# Two binder helices on tubulin-specific chaperone A

Target, tubulin-specific chaperone A from Microascaceae: MDRTATENAYWDRINPVRRTPSKLHIATQALFRLIKEEKSYHKELQHQKQRVERLKAELAKGINVDVNSEYMIRQEERAIAQTEAVFAPLHKKIEDGIKSVQEELAYAEDPTPIDELENARQALLQARDVLGLPPINQDDY

Starting binder, a 64-residue minibinder: MPPVLSAEALEQLVFLRFLVTRAIKRSKDGEDRARLERLKEYLDEGIREYRRQLRERRRRERRR

## The site

The structures here are computed, and so are the outcomes: each verdict comes from predicted interfaces, not from measured binding.

The target offers a helical surface with greasy residues (L105, A106, Y107, I114, L117, L124), charged ones (E103, D110, E118, R121, R128), and a loop from I136 to D139. The binder lays two helices across it. Helix 1 carries A7 through R22, with F15 near its middle; helix 2 brings R51, L54 and R58 to the stretch from E103 to D110. All edits are in the binder, and each variant is compared with the best design so far, at first the starting binder.

## Both helices, from E103 to N137

Could you kindly advise me whether E11I + F18L + R51Y + L54M weakens or strengthens the grip of this binder on the target?

Prediction: It weakens it, by a wide margin. The model finds no convincing bound arrangement, so there are no new contacts to read. Before the edits, E11 pairs with the target's R128 and R51 with its D110, while F18 packs against I114 and L117 and L54 against Y107. A likely factor is that I11 and Y51 carry no charge to keep those salt bridges, but the four edits cannot be separated. The starting binder stays the best design so far.

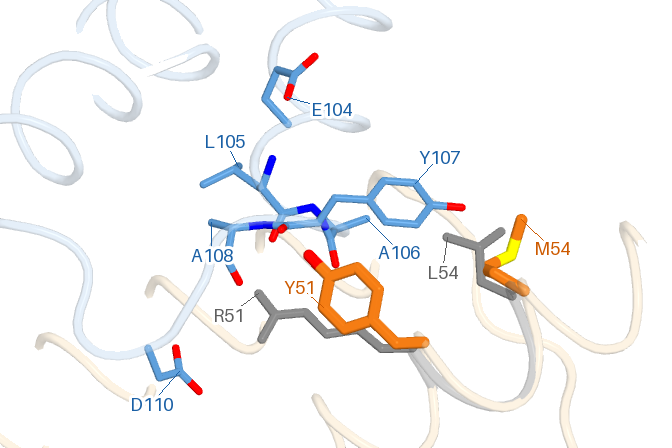
Close-up of R51Y and L54M, with the old side chains gray, the new ones orange and the target's E104, L105, A106, Y107, A108 and D110 blue; the variant is laid onto the earlier design's pose. In every panel, a dashed line is a polar contact in that particular model; only those that persist from model to model count as bonds in the text.

Would the F15V + K25N + L54D + R58F variant be a stronger or a weaker candidate for binding the target?

Prediction: Much weaker, it seems. Again no trustworthy pose emerges. F15 normally spreads over the target's L105, L117, A120, R121, L124 and N137, and R58 pairs with E103 and hydrogen-bonds to Y107. K25 only comes near I114. Valine is smaller than phenylalanine and probably covers less of that surface, though the other edits may matter as much. Nothing is carried forward.

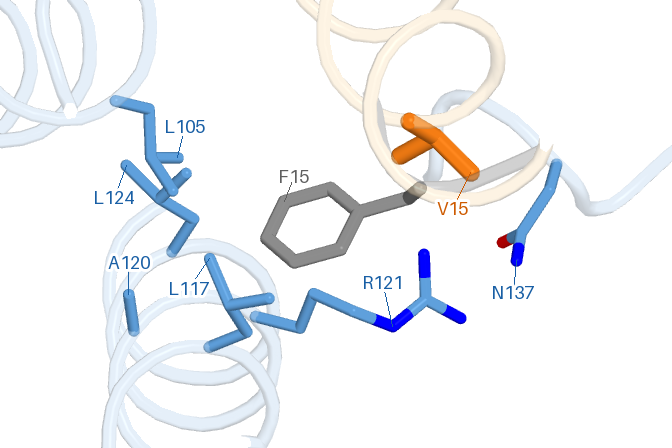
Close-up of F15V beside the target's L105, L117, A120, R121, L124 and N137.

## Along helix 1, from Q102 to D139

Would one anticipate the A7T variant to bind the target less well than the best design so far?

Prediction: No, comparable binding is anticipated. A7 sits near the start of helix 1 and packs on the target's Q102; T7 makes only loose contact with Q102 and A106. On helix 2, R55 picks up packing on Y107 while L54 loses it, and R58 loses its hydrogen bond there. Both side chains at position 7 are small, which may be why little changes. The edit is not kept.

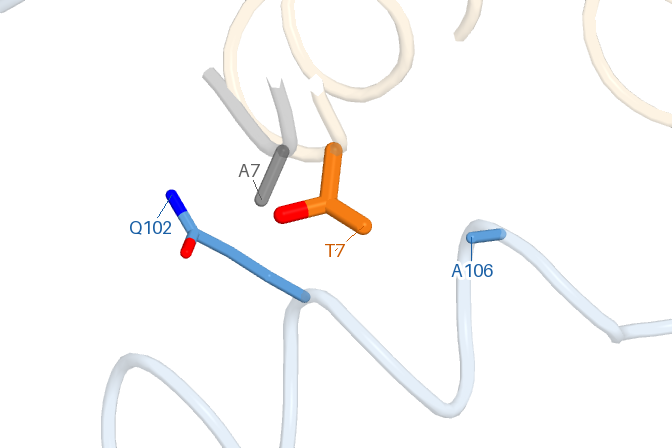
Close-up of A7T beside the target's Q102 and A106.

Label the L10V + F15D + F18S + L19H variant as gain, loss, or neutral with respect to binding.

Prediction: Loss, and a large one. The model settles on no clear pose. The old side chains all touch the target: L10 at A106, F15 across its broad patch, F18 at I114 and L117, L19 at D139. D15 and S18 would set a charge and a polar group against mostly greasy surface, a plausible reason for the collapse, but no single edit can be blamed. The best design so far is unchanged.

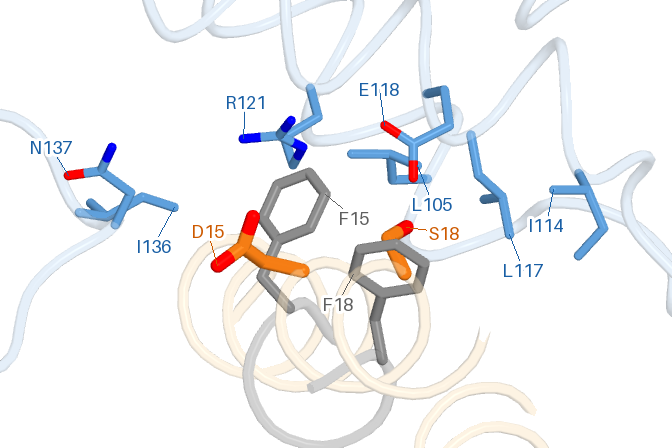
Close-up of F15D and F18S beside the target's L105, I114, L117, E118, R121, I136 and N137.

When you have a moment, I would like to know how the L19G variant compares with the best design so far in its affinity for the target.

Prediction: It falls plainly short. L19, on helix 1, packs on the target's D139; G19 has only a faint contact with Y141. R51 also loses its hydrogen bond to the backbone of L105. Glycine has no side chain to offer the loop, and it tends to loosen helices, so either effect could contribute. The edit is dropped.

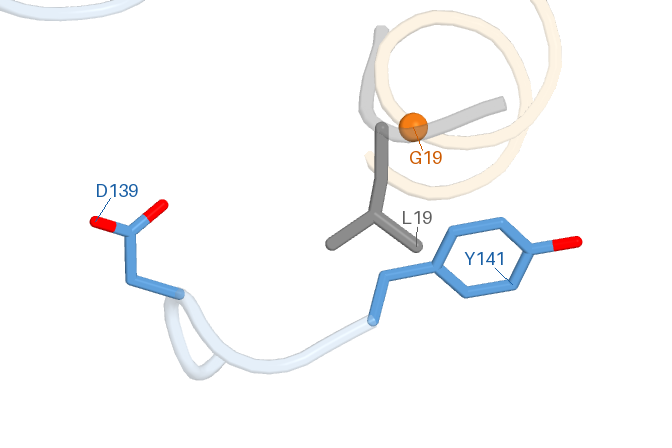
Close-up of L19G beside the target's D139 and Y141.

Is it true that V14I would leave binding to the target unaffected?

Prediction: No, binding would rise. V14 lies close to the target's L105 and L117 without firm contact; I14 packs on L105. Nearby, F18 gains packing on E118 and L19 shifts from D139 to Q138. There are costs: R22 now sits near the like-charged R121, and R51 loses its hydrogen bond to the backbone of A108. The slightly larger greasy side chain probably fills space beside L105. V14I is carried forward.

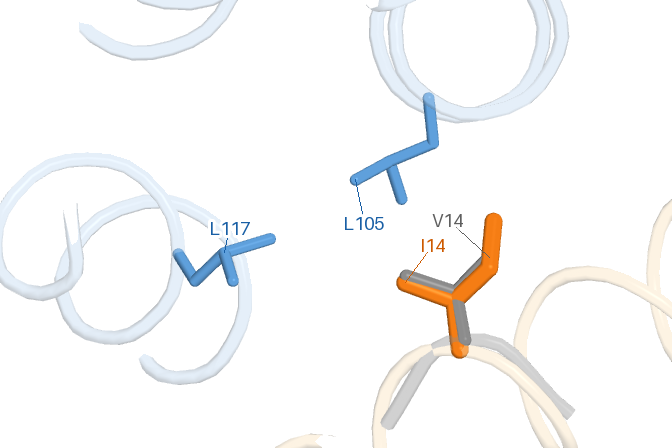
Close-up of V14I beside the target's L105 and L117.

## Around E11, F15 and the arginines of helix 2

Could you kindly advise me whether E11T + R17D + L36F + R51V weakens or strengthens the grip of this binder on the target?

Prediction: It weakens it, severely. No reliable pose is found. E11 had paired with the target's R128, R17 and R51 with D110, and L36 had packed on Y141. D17 would put a negative charge where a positive one met D110, which should repel, yet the edits came together and share the blame. The V14I design remains the best so far.

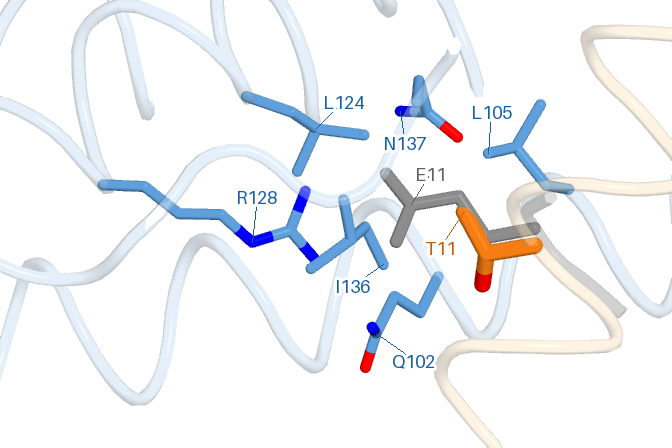
Close-up of E11T beside the target's Q102, L105, L124, R128, I136 and N137, with the variant laid onto the earlier design's pose.

Would the E8T + I14F + F15L + R58V variant be a stronger or a weaker candidate for binding the target?

Prediction: Weaker by far, it seems. The bound arrangement is lost from the model. E8 had packed on the target's I136, I14 on L105, F15 on its six residues, and R58 had paired with E103. Exchanging sizes at neighbouring positions 14 and 15 may upset the fit to L105, but the grouping leaves this open. None of the edits is kept.

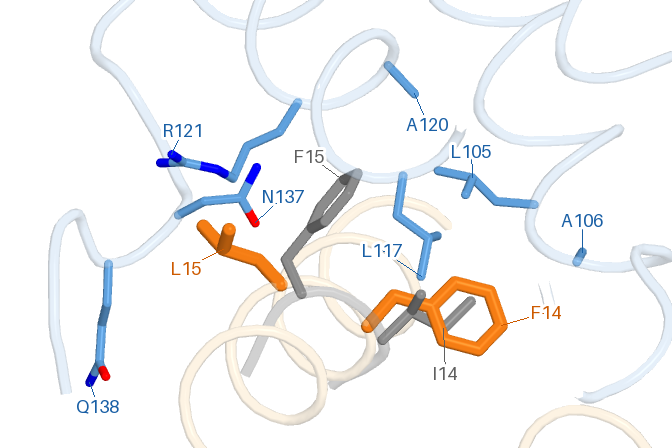
Close-up of I14F and F15L beside the target's L105, A106, L117, A120, R121, N137 and Q138, with the variant laid onto the earlier design's pose.

Would one anticipate the E11A variant to bind the target less well than the best design so far?

Prediction: Yes, clearly weaker binding is anticipated. E11 does several jobs: a salt bridge with the target's R128, hydrogen bonds to Q102 and N137, and packing on L124, I136 and N137. A11 packs only on Q102. E8 moves from I136 to Q102, and Q12 loses its hydrogen bond to the backbone of I136. Alanine has neither the charge nor the polar group for E11's work, the likely reason for the drop. E11 stays.

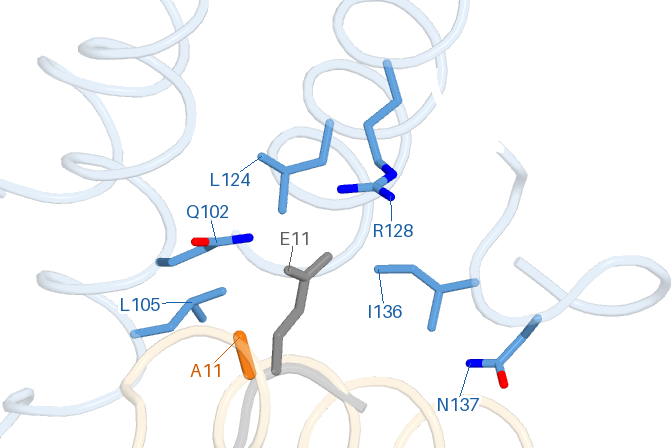
Close-up of E11A beside the target's Q102, L105, L124, R128, I136 and N137.

Label the F15Y + F18N + L19Q + R58F variant as gain, loss, or neutral with respect to binding.

Prediction: Loss, again large. This time the contacts can be read. Y15 keeps only the target's R121, N18 only L117, and Q19 holds nothing steadily. F58 still packs on E103 and Y107 but gives up the salt bridge and hydrogen bond. New hydrogen bonds from E8 to Q102 and from R55 to the backbone of A106 do not make up for this. Added polarity at 15 and 18 may suit the greasy patch poorly, though no edit is isolated. The best design so far stands.

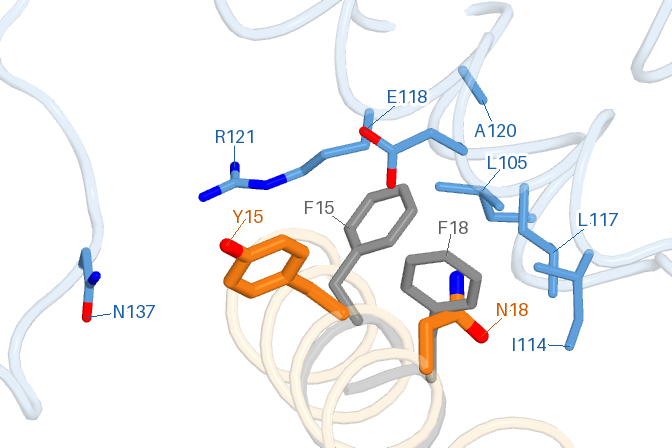
Close-up of F15Y and F18N beside the target's L105, I114, L117, E118, A120, R121 and N137.

## The binder's N-terminus and the I136 loop

When you have a moment, I would like to know how the P2V variant compares with the best design so far in its affinity for the target.

Prediction: It matches closely. Position 2 lies in the loop before helix 1, and neither proline nor valine holds a steady contact with the target. A residue this remote probably has little say in the interface. The edit is not carried forward.

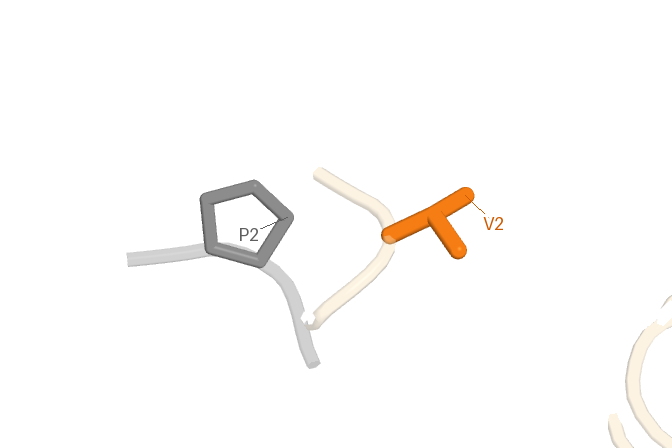
Close-up of P2V, with the old binder laid onto the new pose and no target residue near enough to be drawn.

Is it true that E11Q + L19W + R22P + R55W would leave binding to the target unaffected?

Prediction: No, binding would drop sharply. No dependable pose remains. E11 had held the target's R128, L19 had packed on Q138 and D140, and R55 on Y107, while R22 sat near R121. Proline inside a helix usually disrupts it, so P22 is a natural suspect, but not a proven one among four edits. All are left behind.

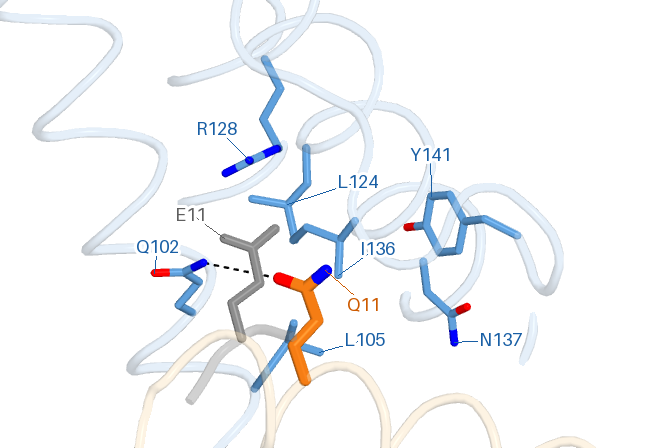
Close-up of E11Q beside the target's Q102, L105, L124, R128, I136, N137 and Y141.

Could you kindly advise me whether E8F weakens or strengthens the grip of this binder on the target?

Prediction: It weakens it, by a large amount for a single edit. E8 packs on the target's I136 from helix 1. F8 keeps that contact and adds R128, yet E11 loses its hydrogen bond to and packing on N137, and Q12 its hydrogen bond to the backbone of I136. The bulky ring perhaps crowds its neighbours out of place; the contacts alone hardly explain so large a fall. E8 is retained.

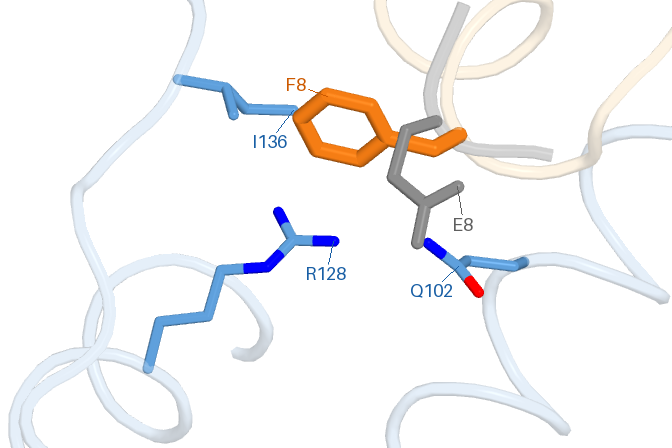
Close-up of E8F beside the target's Q102, R128 and I136.

## Helix 1 facing R121 and the D139 loop

Would the L19N variant be a stronger or a weaker candidate for binding the target?

Prediction: Neither; it seems equivalent. L19 packs on the target's Q138 and D140. N19 keeps D140 and adds hydrogen bonds to R121 and to the backbone of Q138 and D139. Polar contacts appear to replace greasy ones at no net profit. L19 therefore stays for now.

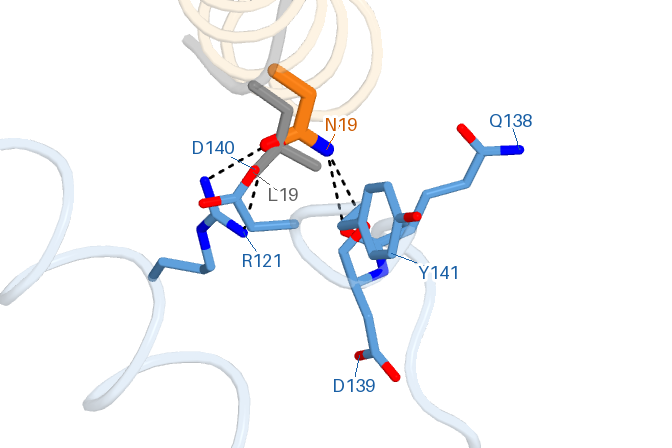
Close-up of L19N beside the target's R121, Q138, D139, D140 and Y141.

Would one anticipate the Q12F + I14A + A23G + L39V variant to bind the target less well than the best design so far?

Prediction: Yes, far weaker binding is anticipated. The model offers no credible pose. Q12 had packed on the target's I136 and hydrogen-bonded to its backbone, I14 had packed on L105, and A23 on Y141; L39 was only near Y141. Three of the edits trim side chains, which may cost packing, but their shares cannot be told apart. The design is unchanged.

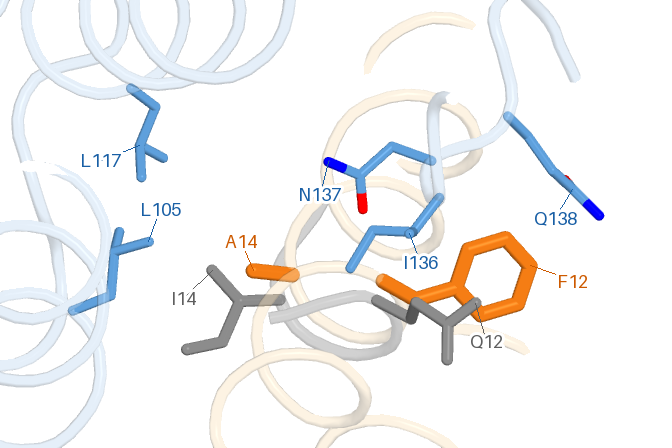
Close-up of Q12F and I14A beside the target's L105, L117, I136, N137 and Q138, with the variant laid onto the earlier design's pose.

Label the E11Y + I14V + F15S + V20Y variant as gain, loss, or neutral with respect to binding.

Prediction: Loss, a heavy one. No clear pose survives. The edits touch E11's salt bridge with the target's R128, I14's packing on L105, F15's broad patch and V20's packing on Y141. Serine is small and polar, a poor match for what F15 covers, though Y11 also lacks the charge for R128. The best design so far keeps its place.

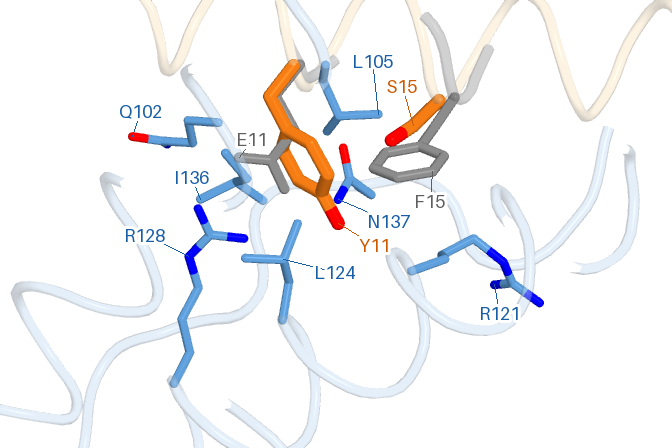
Close-up of E11Y and F15S beside the target's Q102, L105, R121, L124, R128, I136 and N137, with the variant laid onto the earlier design's pose.

## From the I136 loop to E103

When you have a moment, I would like to know how the Q12R + F18L + L19N + R58I variant compares with the best design so far in its affinity for the target.

Prediction: It outperforms it, plainly. R12 still packs on the target's I136 without the old hydrogen bond. L18 keeps I114 and L117, N19 hydrogen-bonds to R121 and D139, and I58 still packs on E103 and Y107. R58's salt bridge with E103 is gone, but R62 now makes one, so the charge pairing is perhaps handed on. L19N alone was neutral; which edit or combination brings the gain is unknown. All four are carried forward, alongside V14I.

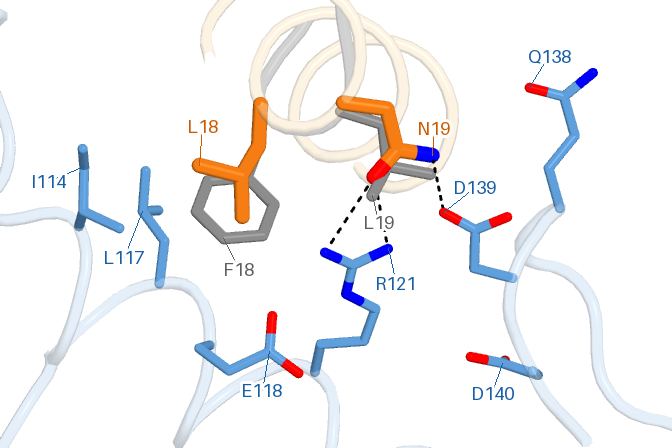
Close-up of F18L and L19N beside the target's I114, L117, E118, R121, Q138, D139 and D140.

Is it true that F15L + R22Y + K25M + R55E would leave binding to the target unaffected?

Prediction: No, binding would drop a great deal. L15 keeps only R121 of F15's contacts and adds Q138. Y22 trades a salt bridge with the target's E118 for a hydrogen bond, and packs on I114. M25 gains Y10, W11 and I14, while E55 keeps Y107 but loses hydrogen bonds to the backbone of A106 and A108. Leucine's smaller reach may explain part of the loss, but the edits are not separated. None is kept.

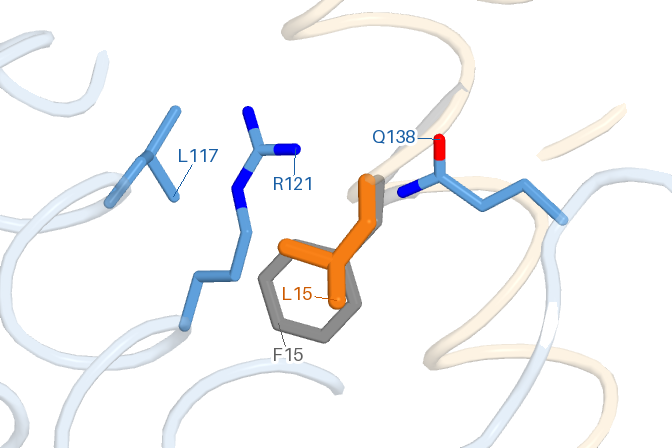
Close-up of F15L beside the target's L117, R121 and Q138, with the old binder laid onto the new pose.

The overall best design is thus the starting binder with V14I + Q12R + F18L + L19N + R58I, predicted to be far better than the start: MPPVLSAEALERLIFLRLNVTRAIKRSKDGEDRARLERLKEYLDEGIREYRRQLRERIRRERRR

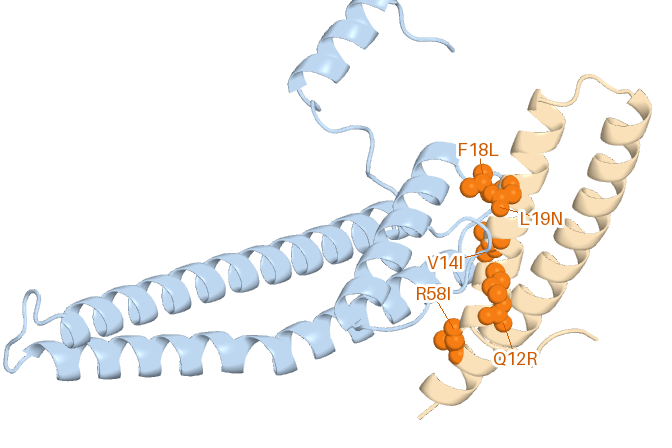
The whole final complex, with the target pale blue, the binder pale orange and the side chains that differ from the start shown as orange spheres.

## What this target wants from a binder

The predictions favor a helix 1 that keeps E11, whose charge and polarity serve R128, Q102 and N137; alanine alone already costs binding. They also favor keeping E8 rather than a bulky phenylalanine. At position 14, isoleucine beats valine beside L105.

F15 looks like the centre of the greasy contact. Every variant that replaces it falls far behind, but always with other edits, so its importance is likely rather than proven. Position 18 faces I114 and L117 and suits a greasy side chain: leucine sits in the best design, though also in one failed group, while serine and asparagine appear only in failed ones. Position 19 needs some side chain; asparagine does as well as leucine, and glycine does worse.

On helix 2, R51 and R55 reach the backbone around A106, and R51, like R17 on helix 1, pairs with D110. Keeping these positive charges is prudent, though they were only changed in groups. Position 58 can give up its arginine for isoleucine, at least where R62 can meet E103. A7 and P2 tolerate the small changes tried.

What to avoid, as far as the predictions go, is losing E11's charge, crowding position 8, or stripping position 19 bare. Reversing charge near D110 or putting polar groups against the L117 patch also looks unwise, with less certainty.